A Three-Helix Minibinder Against the Bacterial Protein OsmC

The target is the osmotically inducible protein OsmC from an unclassified member of Candidatus Omnitrophota; the sequence used may be one domain of it.

Target sequence: MALEVEIRYLEGEKFEIKSLKSGAKAYIDIRREEGYIPSTPNSSELFLASIGGCVMYYAKLYLVNAGIKFDKLKVRVSGEWTKQPVLMIKDIKVKISTDAELRDRKQAFLRFVHNCPVHNTIINTKEIKIEMEE

The starting binder is a 94-residue minibinder built from three helices.

Starting binder sequence: QDFDDLSEEELKEMLRQMSAQMEDAIAELEKMLEETENEEQKAVMEDFIRMLKNFLKKAEKVINSGDEEEMMMLIQQMQALLEGAMEEIEKLNQ

The site on the target combines greasy, polar and charged residues. Its helices supply the aromatic residues Y57, Y58, Y62 and F112, the aliphatic L61 and V64, the small A66 and A108, the polar N65 and N115, and two positive charges, R105 and R111. Loops add M1, K21, G67, I68 and the negatively charged D104. Every structure and every outcome below was computed, not measured: each verdict on binding is a prediction drawn from a modelled interface. The model could not place the starting binder on the target with any confidence, so its contacts could not be read. Each mutant was compared with the baseline, meaning the best design at that point.

1. The first mutant carried K to R at position 31, in helix 1 of the binder. What K31 had touched was unknown, because the starting pose was unreliable. Predicted affinity was essentially unchanged, and the baseline stayed as it was. R31 made no lasting contact with the target. Since both side chains are long and positively charged, a small effect was unsurprising.

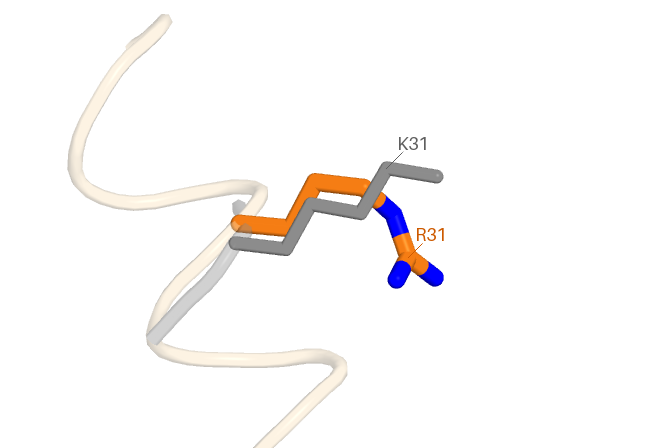
Close-up of K to R at position 31, with the old side chain in gray and the new one in orange; target residues would be blue, but none is close enough to be drawn. Only one of the repeated predictions is pictured each time, with dashes for its possible hydrogen bonds; the discussion ignores those that don't recur across predictions.

2. Next, two mutations were made together in the binder: D to N at position 47, in helix 2, and E to W at position 88, in helix 3. Neither original residue had a readable contact. The modelled interface deteriorated, and the mutant was set aside. Its own pose was also uncertain, so the contacts explain nothing here. Each mutation removed a negative charge, but the loss could not be divided between them.

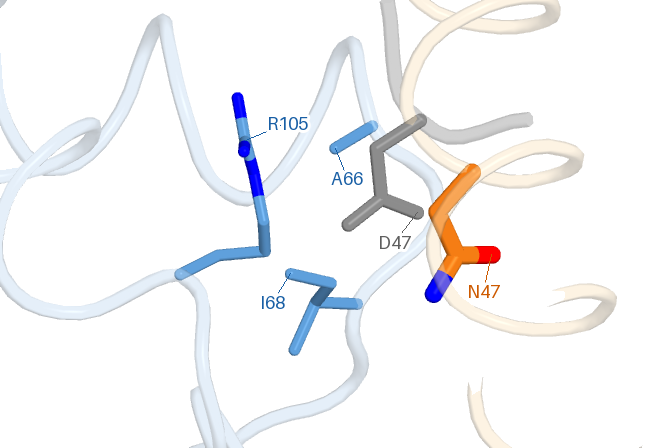
Close-up of D to N at position 47, with A66, I68 and R105 of the target.

3. This mutant paired F to Y at position 48 with K to I at position 58, both in helix 2 of the binder. The old contacts were again unreadable. Predicted binding was weaker than the baseline's, which was kept. The first mutation added a hydroxyl group to an aromatic ring and the second replaced a charged side chain with a greasy one, but without a dependable pose neither could be blamed.

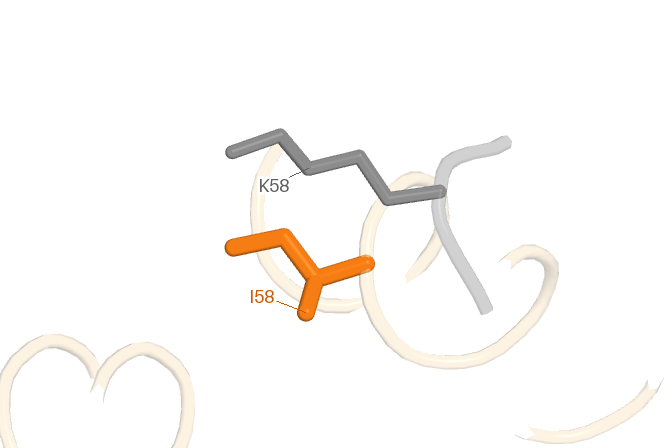
Close-up of K to I at position 58, with the old binder laid onto the new pose; no target residue is close enough to be drawn.

4. Position 47 was mutated once more, this time from D to E, together with Q to N at position 77 in helix 3. What D47 and Q77 had touched remained unknown. The result was a predicted loss, and the baseline stood. The first mutation kept the negative charge but lengthened the side chain; the second kept the polar amide but shortened it. The pose was too uncertain to show which change mattered.

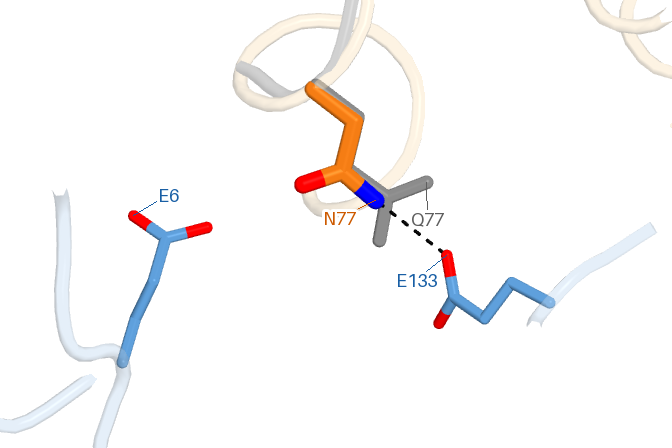
Close-up of Q to N at position 77, with the old binder laid onto the new pose and E6 and E133 of the target drawn.

5. Here D47 of the binder became Q, and E68, in helix 3, became Y. No contacts could be assigned to either original residue. Predicted affinity fell, leaving the baseline in place. Both mutations removed a negative charge, and the second also brought in a bulky ring. The model offered no trustworthy contacts after the change, so the cause stayed open.

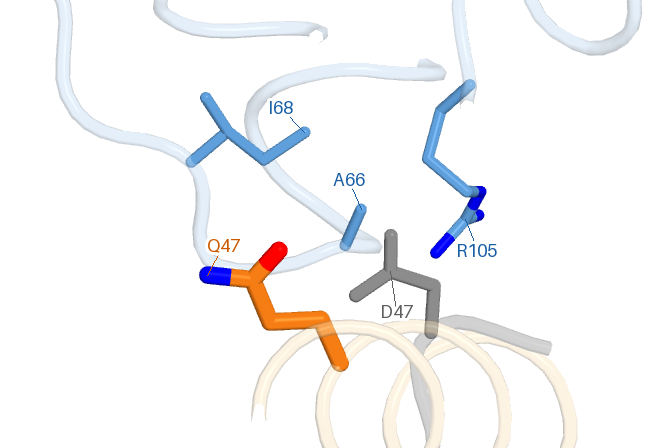
Close-up of D to Q at position 47, with A66, I68 and R105 of the target.

6. The next mutant combined E to Q at position 23, in helix 1, with K to Y at position 91, in helix 3. Neither original residue had a readable contact. The modelled interface improved greatly, and this mutant became the new baseline. Y91 now lay against the target's R111, while Q23 made no lasting contact. A lysine near R111 would probably have brought two positive charges together, whereas a tyrosine ring can sit against arginine. That favors the mutation at 91 as the source, but the two were not tested apart.

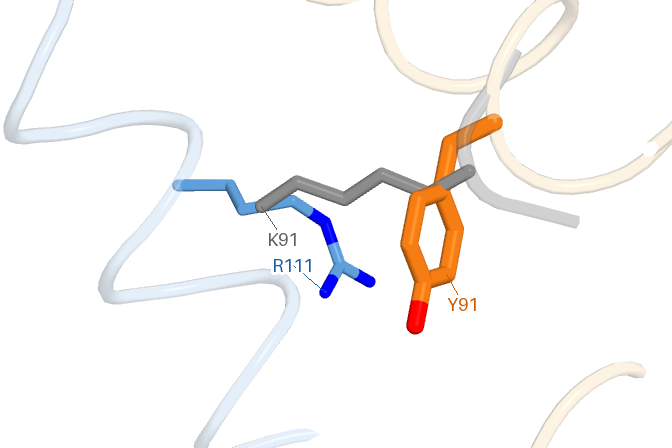
Close-up of K to Y at position 91, with the old binder laid onto the new pose and R111 of the target drawn.

7. With contacts now readable, F to Y at position 48 was tried alone. In the baseline, F48 rested against Y62 and F112 of the target. Predicted binding became weaker, and the baseline was retained. Y48 kept Y62 but lost F112. Elsewhere, D47 let go of Y62, R50 let go of A66, and a hydrogen bond between K58 and the target's N65 disappeared. A likely reason is that the added hydroxyl was poorly suited to a greasy contact.

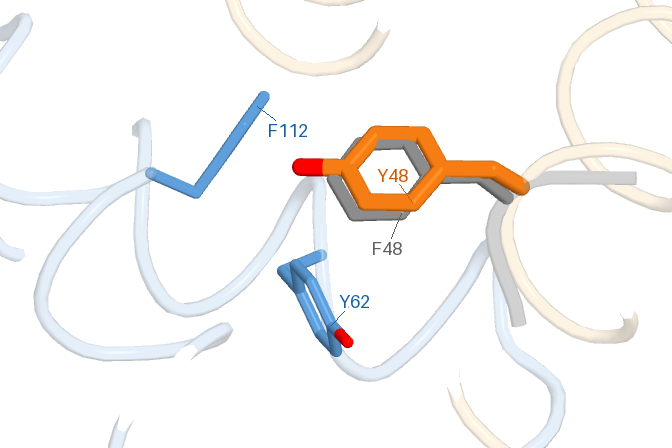
Close-up of F to Y at position 48, with Y62 and F112 of the target.

8. Two neighbors in helix 3 of the binder were mutated together: A to I at position 80 and L to I at position 81. A80 had touched the target's Y58, and L81 had touched L61 and F112. The modelled interface improved, and the mutant was carried forward as the baseline. I80 now met Y58, L61 and F112, while I81 kept only F112. The larger greasy side chain at 80 probably covered more of the target's greasy surface, though the mutations were not separated.

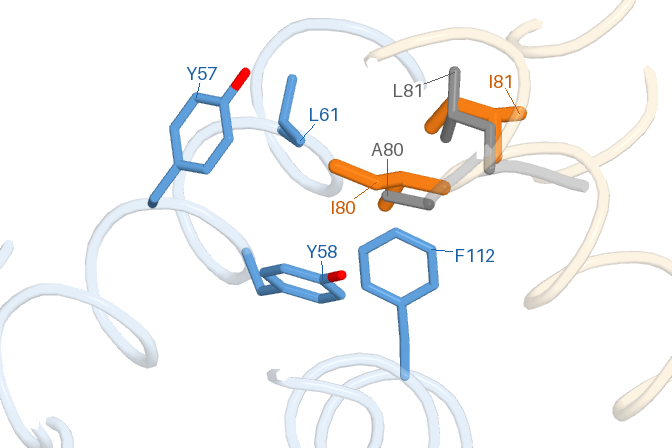
Close-up of A to I at position 80 and L to I at position 81, with Y57, Y58, L61 and F112 of the target.

9. This mutant joined M to F at position 51, in helix 2, with G to L at position 84, in helix 3. M51 had lain against Y62, N65 and A66 of the target, whereas G84 had only grazed F112 and N115. The predicted loss was large, and the baseline was kept. The model no longer placed either new residue reliably. One or both of the bulkier side chains may have fitted badly, but this mutant alone could not say which.

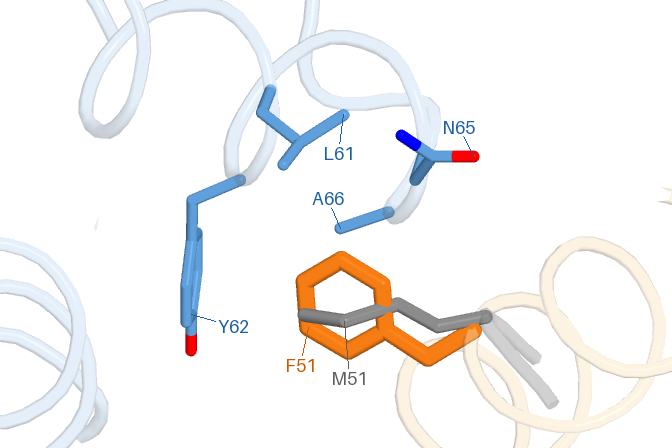
Close-up of M to F at position 51, with L61, Y62, N65 and A66 of the target.

10. At the very start of the binder chain, in a loop, Q1 was mutated to L. Q1 had made only slight contact with the target's M1. Predicted affinity held level, so the baseline did not change. L1 made no lasting contact of its own. With so little touching the target before or after, there was probably little to gain or lose.

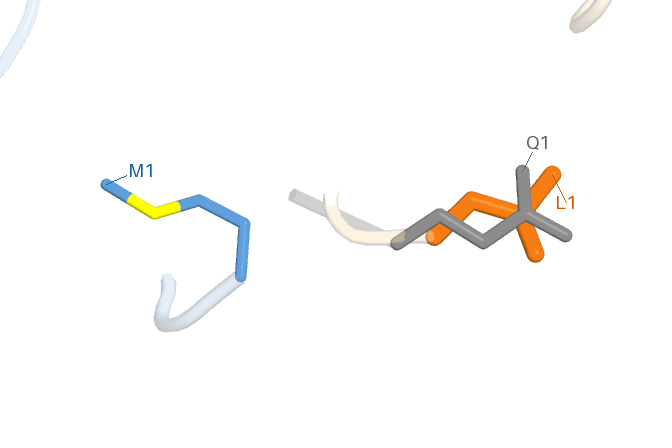
Close-up of Q to L at position 1, with M1 of the target.

11. Position 80 was then mutated from I to F. The isoleucine in the baseline touched Y58, L61 and F112 of the target. The modelled interface deteriorated, and the isoleucine stayed. F80 reached Y57, Y58 and L61 but no longer F112. The larger, flat ring was perhaps harder to accommodate than the compact isoleucine, even among aromatic neighbors.

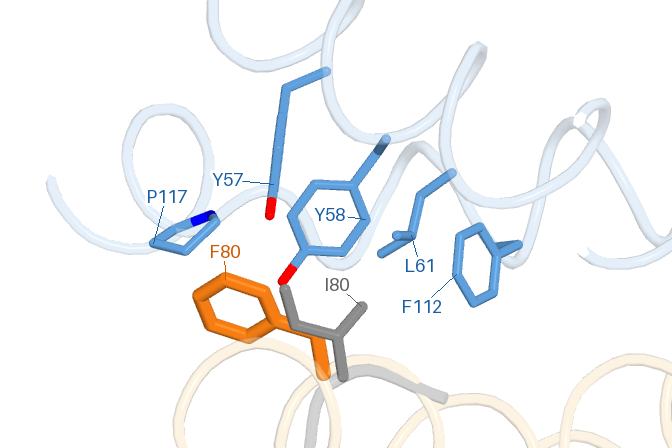
Close-up of I to F at position 80, with Y57, Y58, L61, F112 and P117 of the target.

12. Two loop residues near the start of the binder were changed: Q to S at position 1 and D to E at position 4. Q1 had lightly met the target's M1, and D4 its K21. The mutant was predicted to bind about as well as the baseline, which remained. E4 formed a salt bridge with K21, while S1 held no lasting contact. A salt bridge at an exposed edge may add little, because both charges must give up water to form it.

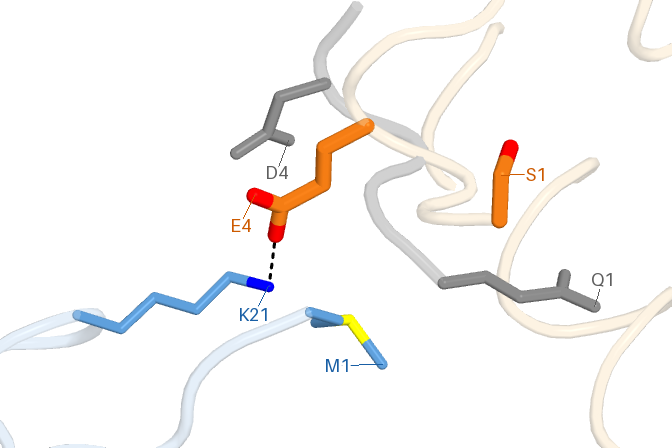
Close-up of Q to S at position 1 and D to E at position 4, with M1 and K21 of the target.

13. This mutant paired E to L at position 40 with F to Y at position 48, both in helix 2. E40 lay against the target's D104, an unfavorable meeting of two negative charges; F48 touched Y62 and F112. Predicted affinity fell, and the baseline was kept. L40 still touched D104 without the charge clash, and Y48 still touched both aromatics. Since F to Y at 48 had also been unfavorable alone, it may account for the loss, which leaves the effect of L40 unknown.

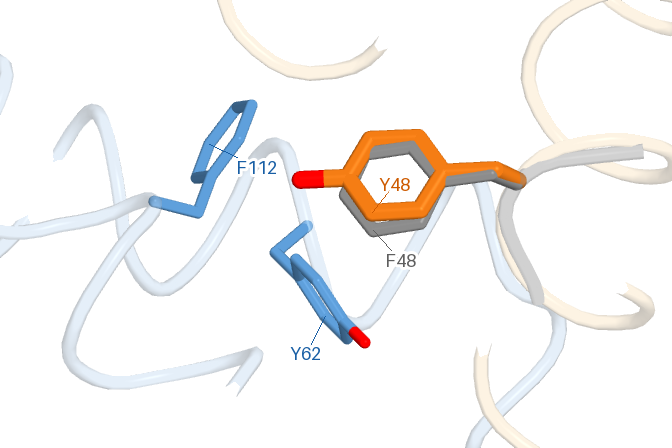
Close-up of F to Y at position 48, with Y62 and F112 of the target.

14. G to L at position 84 was now tested by itself. The glycine made only slight contact with the target's F112 and N115. Predicted binding was practically the same, and the baseline was left alone. L84 did lie against Y58, F112 and N115, Y91 gained a hydrogen bond to R111, and E40 moved out of D104's reach. Why these apparent gains brought no benefit is not clear from the contacts. The result does suggest that M to F at 51 was behind most of the large loss seen when the two were combined.

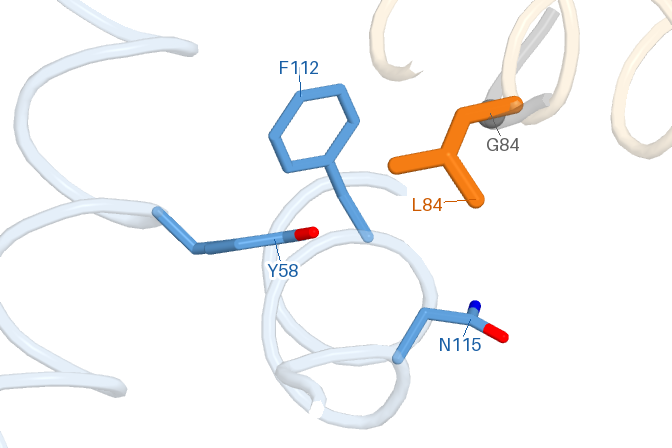
Close-up of G to L at position 84, with Y58, F112 and N115 of the target.

15. At position 48, F was replaced by L. The phenylalanine was in contact with Y62 and F112 of the target. The outcome was a predicted loss, and the phenylalanine was kept. L48 made no lasting contact, and D47 lost both its hydrogen bond to Y62 and its packing there, although E88 gained a contact with A108. Leucine is greasy but has no ring, so it probably could not replace the phenylalanine between two aromatic residues.

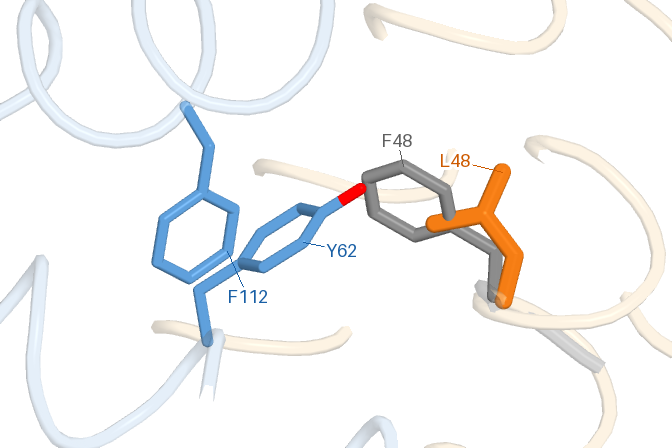
Close-up of F to L at position 48, with Y62 and F112 of the target.

16. Further along helix 2, F55 was mutated to I. The phenylalanine had rested against the target's N65. The modelled interface improved, and this mutant became the baseline. I55 itself only brushed N65. Other binder residues shifted: A43 met R105, M51 added F112, and I81 exchanged F112 for N65. The smaller side chain may have let the helix settle more favorably, but the contacts do not prove it.

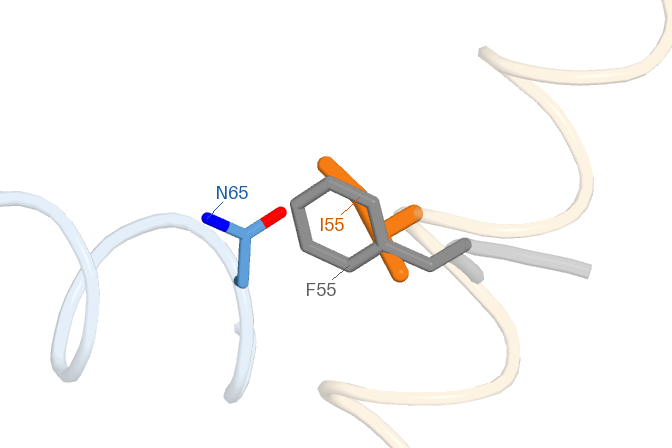
Close-up of F to I at position 55, with N65 of the target.

17. The next mutant combined V to I at position 44, in helix 2, with I to F at position 81, in helix 3. V44 touched R105 and A108 of the target, and I81 touched N65. Predicted binding was far weaker, and the baseline stood. I44 kept its contacts, and F81 even reached L61, N65 and F112, but M51 lost F112 and Q77 lost L61. Added bulk may have disturbed the neighboring residues; which mutation was responsible was not resolved.

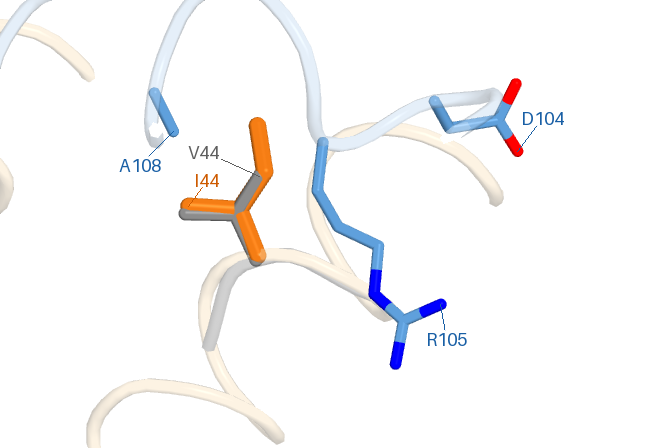
Close-up of V to I at position 44, with D104, R105 and A108 of the target.

18. Near the start of helix 2, E39 was mutated to P. The glutamate had made no lasting contact with the target. Predicted affinity was about level, so the baseline was not replaced. P39 made no lasting contact either. A side chain that does not meet the target has little direct influence on the interface, which probably explains the small effect.

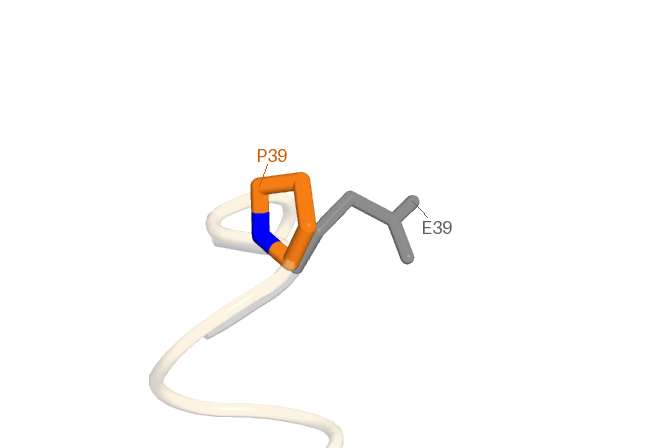
Close-up of E to P at position 39; no target residue is close enough to be drawn.

The best design overall was the mutant with I55. It carried five mutations relative to the starting binder: E to Q at 23, F to I at 55, A to I at 80, L to I at 81 and K to Y at 91. Its predicted binding was far stronger than that of the start, and its modelled pose was confident.

Final binder sequence: QDFDDLSEEELKEMLRQMSAQMQDAIAELEKMLEETENEEQKAVMEDFIRMLKNILKKAEKVINSGDEEEMMMLIQQMQIILEGAMEEIEYLNQ

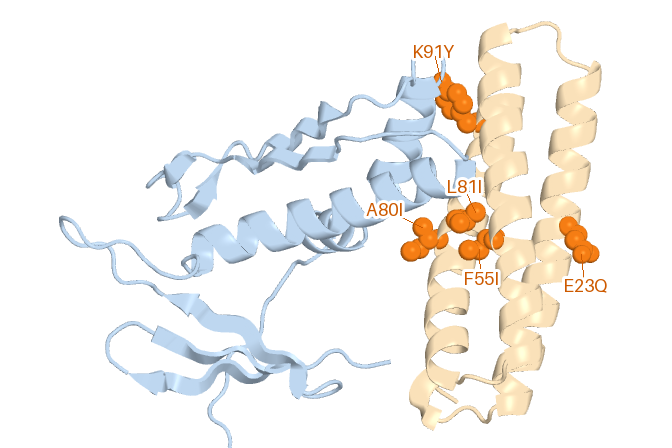
The whole final complex, with the target in pale blue, the binder in pale orange, and the side chains that differ from the start shown as orange spheres.

What this target wants from a binder, as far as the predictions show, is a greasy center framed by well-placed polar and charged groups. In helix 2, position 48 favored phenylalanine against the target's Y62 and F112: tyrosine was unfavorable both alone and in a pair, and leucine was unfavorable alone. Position 51 favored the methionine, which met Y62, N65, A66 and F112. Position 55 favored isoleucine over phenylalanine.

In helix 3, position 80 favored a mid-sized greasy side chain. Isoleucine was part of an improvement over alanine, and phenylalanine was worse. Isoleucine at 81 also belonged to the best design, but its share of the credit was never isolated. At 91, a tyrosine beside R111 accompanied the largest gain, together with a mutation at 23 that made no lasting contact.

Charge mattered around this center. In the final model, D47 formed a salt bridge with R105 and a hydrogen bond to Y62, and E88 formed a salt bridge with R111. All three replacements of D47 came with predicted losses, though always beside a second mutation. R50 and N54 used their side chains to hydrogen-bond to the target's backbone, at A66 and N65.

The predictions advise against adding bulk to the center merely to gain contacts, and against placing a hydroxyl at position 48. They also suggest keeping negative charge away from D104; E40 still sat there in the best design, and its replacement was never tested alone. Changes at 1, 4, 31, 39 and 84 made little difference, so effort is better spent on the center.